# Fitting a nanobody to a Mesorhizobium AbiEii toxin

A site that mixes aromatic rings with charged side chains poses a chemical problem: a binder has to cover the nonpolar surface without stripping water from charges that find no partner. The target here, a nucleotidyl transferase AbiEii toxin of a type IV toxin-antitoxin system from Mesorhizobium, presented such a mixture across helices and loops.

Target sequence, possibly one domain of the protein: MTTIEATRTFWDKVVVAHGLRRWYERRGELRQEGQRVSRHYYDLHCLLGSETGKAALGDLDLGADCVRHARMFFDRPDYDLASAVPGSFAIAPAPKMVDALTRDYANTAAMIFGTPPSFDDILESARQIEQDINTHS

Starting nanobody: EVQLVESGGGLVQPGGSLTLSCAASGSDFSKLAFAWYRQAPGKKRELVAGINTKDRTLYMDSVKGRFTISRDNAKNSVYLQMNSLRAEDTAVYYCAAGDPDSLEWVYWGQGTLVTVSS

Predicted starting complex, target first:
């Protein structure tokens, strides 16, 4: 059983969301559609609601370190990780991605115990994260 | 599905050496990136060293020159050679693996304890 701190997990998921958004912009398709790719946005929503995730959001040095590691280990040009910097993070799905992610979310929601959050709430969390990271002063 | 099993942890004196091993089973080993992470009591889990699918390596500054990560595709194994060990290297060491397509460390071992104590 691995243990991973929620602060690092938060930024790892931010990098995933950025990569998925840039992939869509380049390829016109949602990476891993139908394979619960929306889970990454669900995870960000849940982490943002935690004390650890809120603390992680303000730690831009940790974010830069997570991006540096992703560029070393997960280097795909279509993810455009070079643009994963404050001011140009692209976390919220593009409008055209939303329909595909909403369809995928039915699969993710089926795996959640209890009442799953609405996908609109999940999208709002992604928008908030993007705004906070890109306009941090 | 990839499973990772670490071994080689133990008690060692300061200045000593230890080799950690991570045996991987399941998916195509050569297509995975690997890393060693560690977590000391009361501290955040941190990257120690990583090796990508093209054998390029990365080390945290405090272990550069003392630790060496390597991989052996024939044995489906990743190694961490730890030399000149210090008390601050005491931690549980975890092997992690990820497919570059997933943008995340998906697979984790259960950890092996390294104690550096005089």
């Amino acid at each position: 059983m691995t243990t991973i701190e929620a602060t690092r997990t938060f930024w790892d998921k931010v990098v995933v969301a950025h990569g998925l958004r840039r992939w869509y912009e380049r390829r016109g398709e949602l990476r891993q559609e139908g394979q619960r790719v929306s889970r990454h946005y669900y995870d960000l929503h849940c982490l943002l609601g935690s004390e650890t995730g809120k603390a992680a959001l303000g730690d831009l040095d940790l974010g830069a370190d997570c991006v540096r590691h992703a560029r070393m280990f997960f280097d795909r040009p279509d993810y455009d990780l070079a643009s994963a910097v404050p001011g140009s993070f692209a976390i919220a799905p593009a409008p055209k991605m939303v329909d595909a992610l909403t369809r995928d979310y039915a699969n993710t929601a089926a795996m959640i115990f209890g009442t799953p959050p609405s996908f609109d709430d999940i999208l709002e969390s992604a928008r908030q994260i993007e705004q906070d990271i890109n306009t941090h002063s | 599905e990839v499973q990772l099993v670490e071994s080689g942890g133990g008690l060692v004196q300061p200045g000593g050496s230890l080799t950690l091993s991570c045996a991987a089973s399941g998916s195509d080993f050569s297509k995975l990136a690997f890393a060693w992470y560690r977590q000391a009591p009361g501290k955040k889990r941190e990257l120690v060293a990583g090796i990508n699918t093209k054998d390029r390596t990365l080390y945290m500054d405090s272990v550069k020159g003392r630790f060496t990560i390597s991989r052996d595709n024939a044995k489906n194994s990743v190694y961490l050679q730890m030399n000149s060990l210090r008390a601050e290297d005491t931690a549980v060491y975890y092997c992690a693996a990820g497919d570059p397509d997933s943008l995340e460390w998906v697979y984790w071992g259960q950890g092996t304890l390294v104690t550096v104590s005089s």

All structures and verdicts on binding below came from computation, and none from experiment. Each step mutated the best design so far, called the template. Mutations always refer to the nanobody, and numbering runs sequentially along each chain rather than by an antibody scheme.

## Step 1: Gly50Asp and Glu104Asp

Gly50 in CDR2 grazed the target's Phe73, while Glu104 in CDR3 formed salt bridges with its Lys13 and Arg39. The pair was predicted to be very harmful, and no reliable binding pose emerged. Aspartate may have crowded Phe73 at position 50 or fallen short of the positive charges at 104.

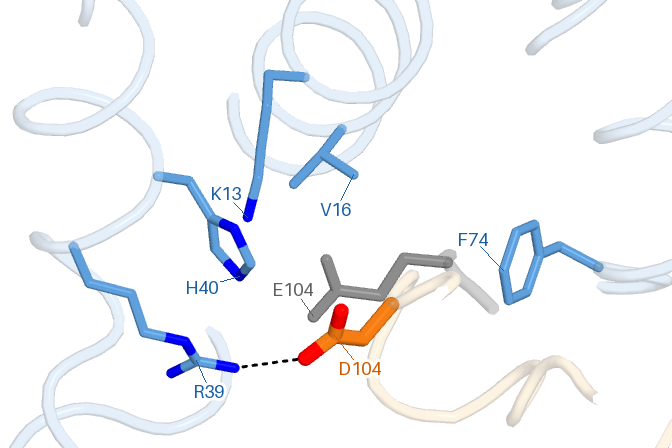
Glu104Asp near target Lys13, Val16, Arg39, His40 and Phe74, with the old side chain gray, the new one orange and target residues blue. Each close-up shows one of several predicted models, with close polar atoms joined by dashes; some don't hold up in repeat predictions, and the text doesn't count them.

## Step 2: Arg56Leu

Arg56 in CDR2 made only glancing contact with target Met72. Leucine was predicted to be harmless, though no gain, so the template stayed. It touched Met72 just as lightly, suggesting that the arginine's charge contributed little.

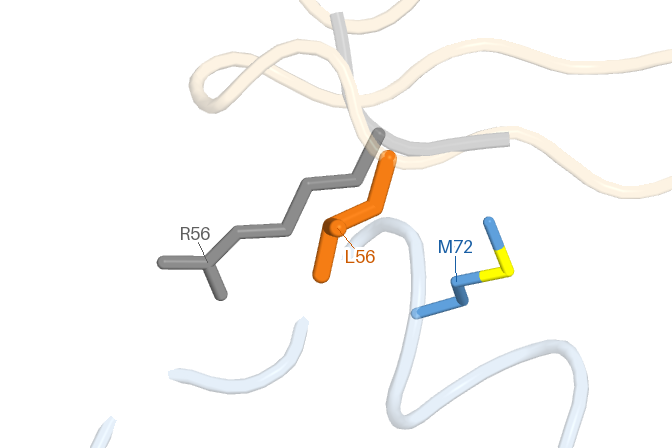
Arg56Leu beside target Met72.

## Step 3: Gly50Asn and Arg56Tyr

These two CDR2 positions brushed target Phe73 and Met72, respectively. Mutating both was predicted to be severely harmful. The nanobody could no longer be placed with confidence, and either the added side chain at 50 or the ring at 56 might have interfered.

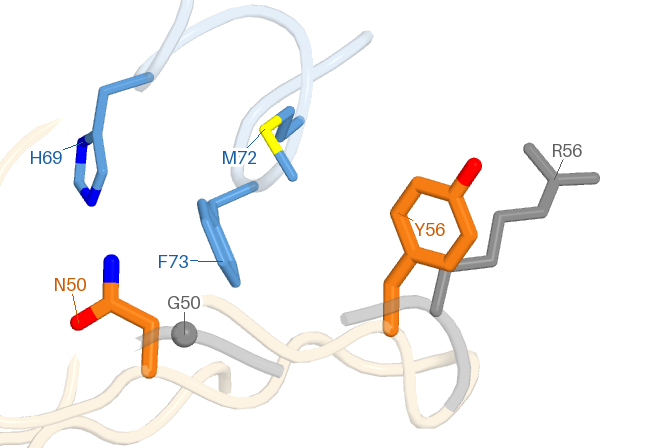
Arg56Tyr and Gly50Asn with target His69, Met72 and Phe73.

## Step 4: Gly50Tyr

Here Gly50, at the edge of target Phe73, was mutated alone. Tyrosine was predicted to be very harmful, leaving no dependable pose. Aromatic rings can pack well together, but only given room, and glycine's lack of a side chain probably provided the space that Phe73 needed.

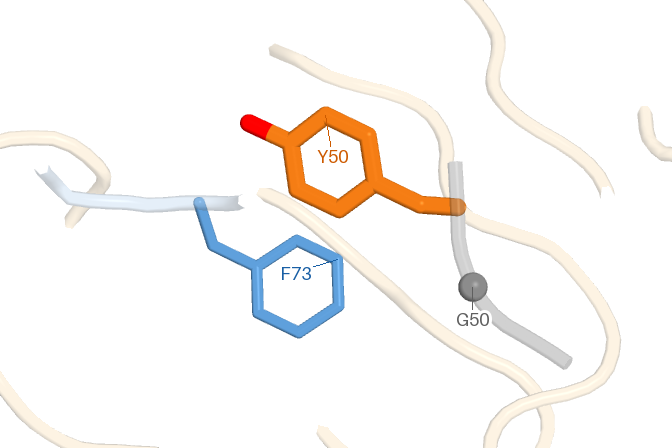
Gly50Tyr beside target Phe73.

## Step 5: Gly50Ile

The same glycine next to target Phe73 became a branched, nonpolar residue. This was also predicted to be strongly harmful, with no credible complex. Since aliphatic and aromatic replacements fared alike, the likely cause was bulk, or a backbone shape that favored glycine.

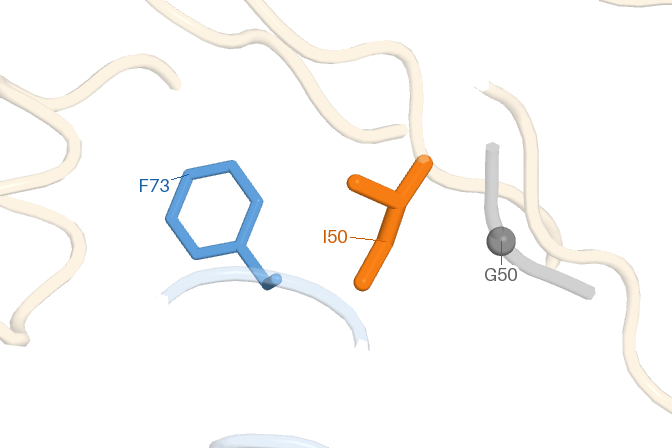
Gly50Ile beside target Phe73.

## Step 6: Asp99Met

Asp99 in CDR3 scarcely reached target Phe74. The mutation was predicted to be neutral and was not kept. Methionine made equally faint contact, and although the binder's Asp101 gained packing on target Tyr79, the new side chain apparently found little surface to cover.

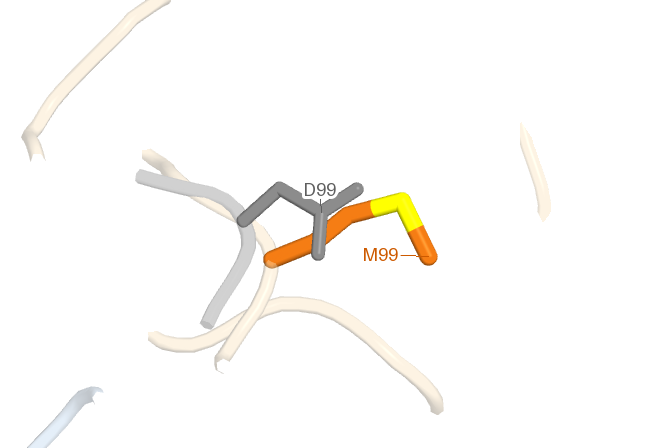
Asp99Met, with no target residue near enough to be drawn.

## Step 7: Arg56Gln

Arg56, lightly touching target Met72, was exchanged for a neutral amide. Glutamine was predicted to be helpful and entered the template.

Its own contact with Met72 remained marginal. In the framework, Lys44 gained packing on target Met1, Glu46 approached the like-charged target Glu5, and Leu47 lost its packing on target His69. The salt bridges from Asp101 to target Arg31 and from Glu104 to target Lys13 disappeared. These contacts did not explain the gain, nor did charge removal alone, since leucine had made no difference.

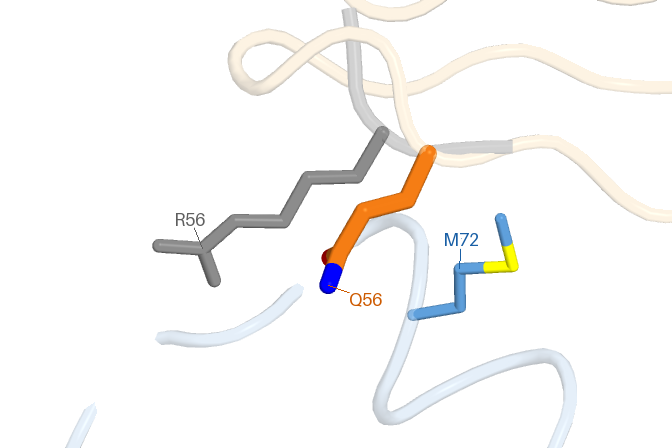
Arg56Gln beside target Met72.

## Step 8: Gly50Lys and Thr57Ile

In CDR2, Gly50 skimmed target Phe73 and Thr57 skimmed target Met72. The combination was predicted to be very harmful and yielded no trustworthy pose. Given the single mutations at 50, lysine was the likelier cause, although Thr57Ile was not tested alone.

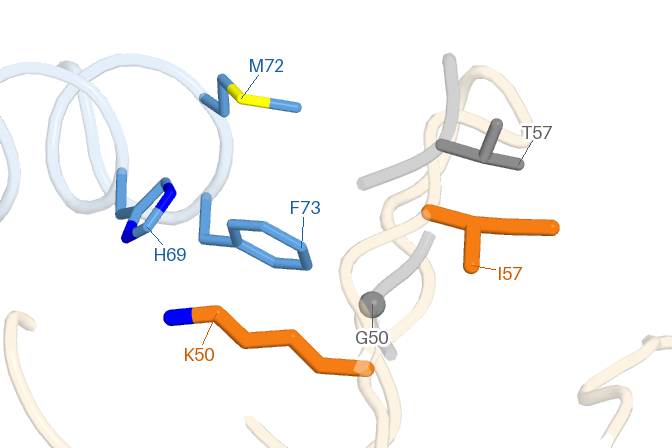
Gly50Lys and Thr57Ile with target His69, Met72 and Phe73.

## Step 9: Pro100Val

In the template, Pro100 of CDR3 lay loosely against target Phe73, Phe74, Asp75, Arg76 and Tyr79. Valine was predicted to be helpful and was carried forward. It packed on Arg76, perhaps because removing proline's ring let the loop settle while preserving a small nonpolar side chain.

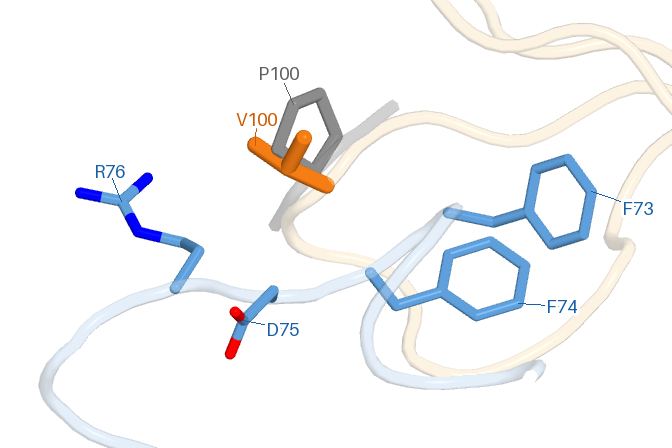
Pro100Val with target Phe73, Phe74, Asp75 and Arg76.

## Step 10: Asn52Asp and Ser102Asp

Asn52 in CDR2 hydrogen-bonded to the backbone of target Met72 and packed on Phe73, while Ser102 in CDR3 grazed target Phe74 and Tyr79. Two aspartates here were predicted to be highly harmful.

Asp52 kept only faint contact with Met72 and Phe73, and Asp102 with Tyr79. Unlike asparagine, a charged aspartate side chain cannot donate a hydrogen bond to a backbone carbonyl. That plausibly contributed, though the charge at 102 may have mattered too.

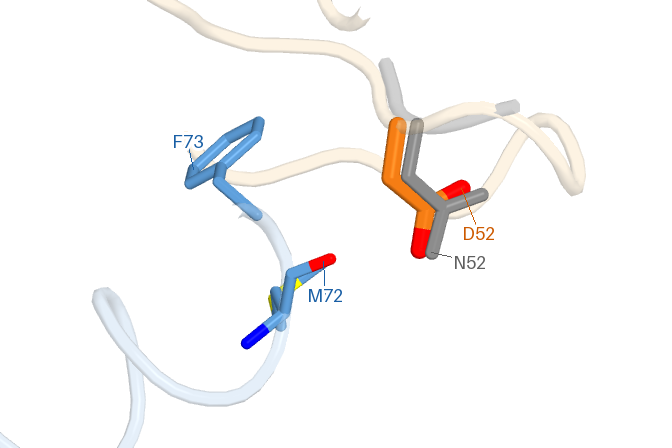
Asn52Asp with target Met72 and Phe73.

## Step 11: Ile51Leu and Leu58Ile

Within CDR2, Ile51 hardly touched target Phe73, whereas Leu58 rested on target His69, Met72 and Phe73. Swapping the isomers was predicted to be harmful.

Leu51 remained peripheral, and Ile58 kept Met72 and Phe73 but lost His69. New packing by Leu47 on target His69 and by Leu103 on target Leu81 did not compensate. Moving the branch point may have worsened the fit at either position.

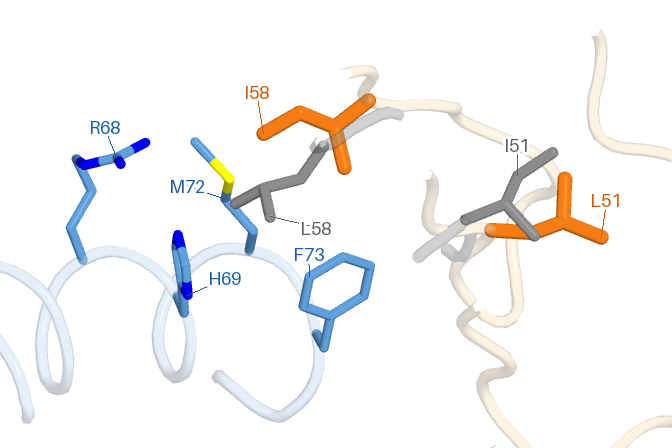
Leu58Ile and Ile51Leu with target Arg68, His69, Met72 and Phe73.

## Step 12: Trp105Arg

Trp105 in CDR3 lay against both Phe73 and Phe74 of the target. Arginine was predicted to be very harmful.

It merely brushed target Gly34 and Phe74, and the pose shifted. The binder's Ala35 and Tyr37 now met Phe73, and Leu103 met target Leu20, but Asn52 lost its hydrogen bond and packing, and Leu58 left target His69. The broad indole ring had probably anchored the nanobody in a way that a flexible, charged chain could not.

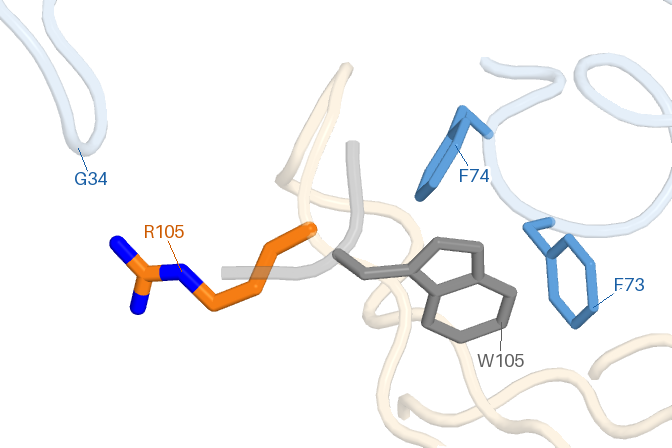
Trp105Arg with target Gly34, Phe73 and Phe74.

## Step 13: Asp99Ser and Glu104Met

Of these CDR3 acids, Asp99 grazed target Phe73 and Phe74, and Glu104 held a salt bridge with target Arg39. Replacing both was predicted to be helpful, and the variant became the template.

The pose shifted, with Met104 packing on target Asp12, Lys13 and Val16, and Ser99 just reaching Phe74. Val100 gained a backbone hydrogen bond to target Tyr79, while Leu47 and Trp108 packed on target His69 and Ile4, respectively. Leu58 lost His69, and Asp101 lost its packing and salt bridge with target Arg76. Covering the helix may have been worth more than exposed ion pairs, but neither mutation could be credited alone.

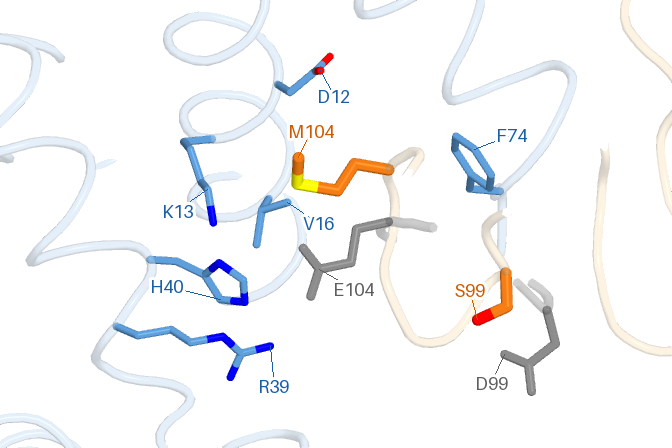
Glu104Met and Asp99Ser with target Asp12, Lys13, Val16, Arg39, His40 and Phe74.

## Step 14: Val100Glu and Met104Lys

Val100 packed on target Phe74 and Arg76 and bonded through its backbone to Tyr79, while Met104 covered target Asp12, Lys13 and Val16. Charging both positions was predicted to be very harmful.

Glu100 kept the hydrogen bond and Arg76 packing and added a salt bridge to Arg76, but lost Phe74. Lys104 gave up the helix packing and sat near the positive Lys13. Repulsion and lost packing probably outweighed the new ion pair.

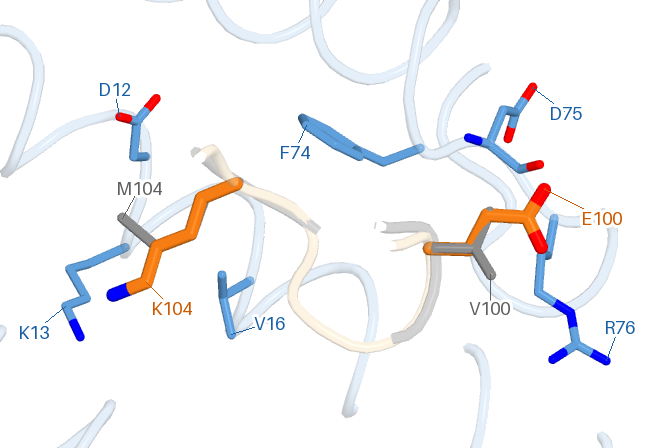
Val100Glu and Met104Lys with target Asp12, Lys13, Val16, Phe74, Asp75 and Arg76.

## Step 15: Phe34Leu and Leu103Met

Phe34 in CDR1 had no lasting target contact, and Leu103 in CDR3 packed on target Val16, Phe74 and Tyr79. Predicted to be helpful together, both mutations joined the template.

Leu34 still made no steady contact, Met103 packed only on Val16 and Tyr79, and Met104 lost Val16. The contacts therefore did not account for the gain, which might have reflected methionine's flexibility or altered packing inside the nanobody.

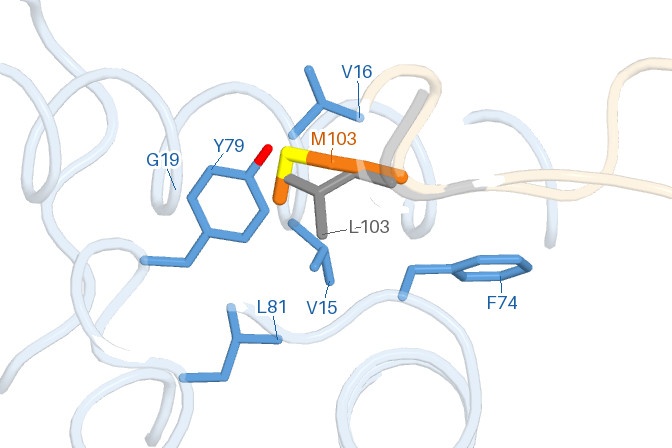
Leu103Met with target Val15, Val16, Gly19, Phe74, Tyr79 and Leu81.

## Step 16: Met103Val and Trp105Ile

Met103 sat against target Val16 and Tyr79, and Trp105 against target Phe73 and Phe74. The smaller, branched replacements were predicted to be severely harmful, and no reliable pose remained. Both were nonpolar, so hydrophobicity alone seemed insufficient without the right reach and shape.

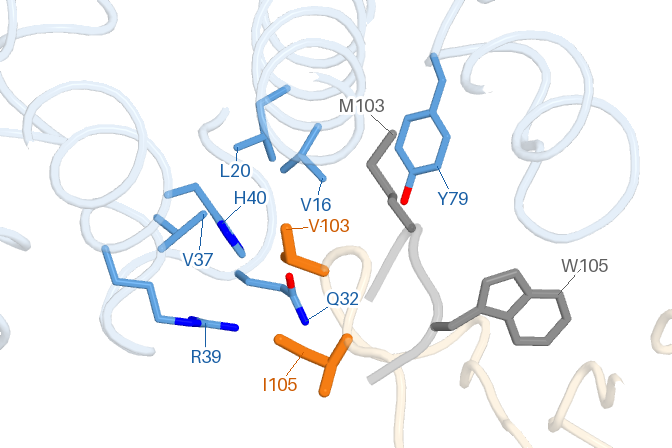
Met103Val and Trp105Ile laid onto the earlier design's pose, with target Val16, Leu20, Gln32, Val37, Arg39, His40 and Tyr79.

## Step 17: Ile51Val

Ile51 in CDR2 had only marginal contact with target Phe73. Shortening it was predicted to be harmless but no better, leaving the template unchanged. Valine touched Phe73 just as faintly, so the missing carbon presumably mattered little.

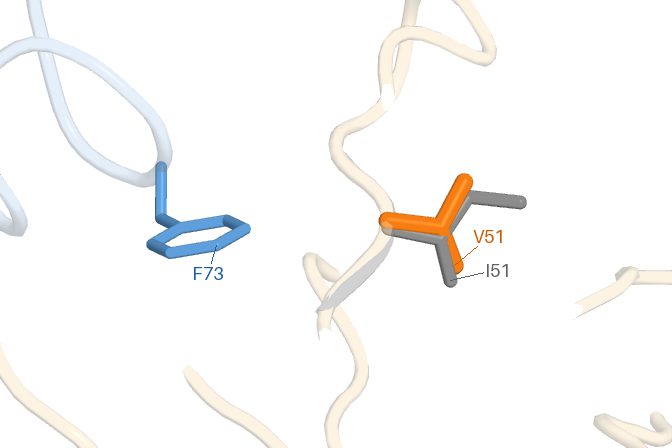
Ile51Val beside target Phe73.

## The resulting design and what the target wants

The best design came from step 15 and carried Phe34Leu, Arg56Gln, Asp99Ser, Pro100Val, Leu103Met and Glu104Met. Its predicted binding was far better than that of the start, with a confidently modelled interface.

Final sequence: EVQLVESGGGLVQPGGSLTLSCAASGSDFSKLALAWYRQAPGKKRELVAGINTKDQTLYMDSVKGRFTISRDNAKNSVYLQMNSLRAEDTAVYYCAAGSVDSMMWVYWGQGTLVTVSS

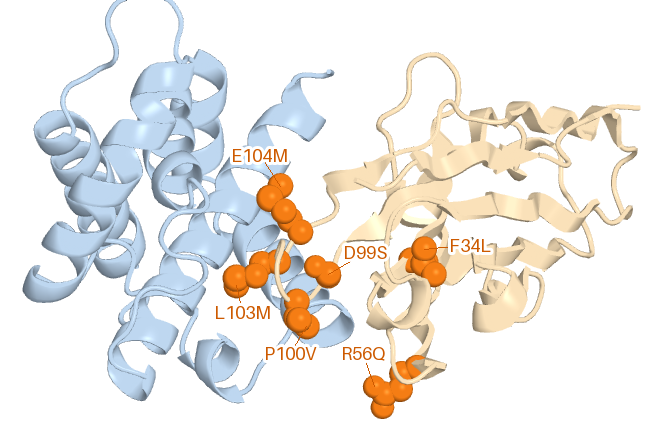
The whole final complex, with the target pale blue, the binder pale orange and side chains that differ from the start as orange spheres.

The predictions favored a binder built around the target's Phe73 and Phe74. Ala33 and the large aromatic Trp105 packed on both rings, Gly50 apparently left room beside Phe73, and the amide of Asn52 bonded to the backbone of target Met72. Leu47 and Leu58 added nonpolar packing on target His69 and Met72, respectively.

In CDR3, the predictions favored valine at 100, against target Phe74 and Arg76. They also favored long, uncharged side chains at 103, against target Val16 and Tyr79, and at 104, against target Asp12 and Lys13, although each methionine arrived with a second mutation. Asp101 supplied a salt bridge to target Arg31. At the rim, glutamine was preferred at 56 for unclear reasons, while 51 and 99 tolerated some change.

The clearest things to avoid were a bulky side chain at 50 and the loss of tryptophan at 105. Paired mutations also argued, less directly, against aspartates at 52 and 102, swapping the isomers at 51 and 58, and charging 100 and 104 in a way that put lysine beside the target's Lys13.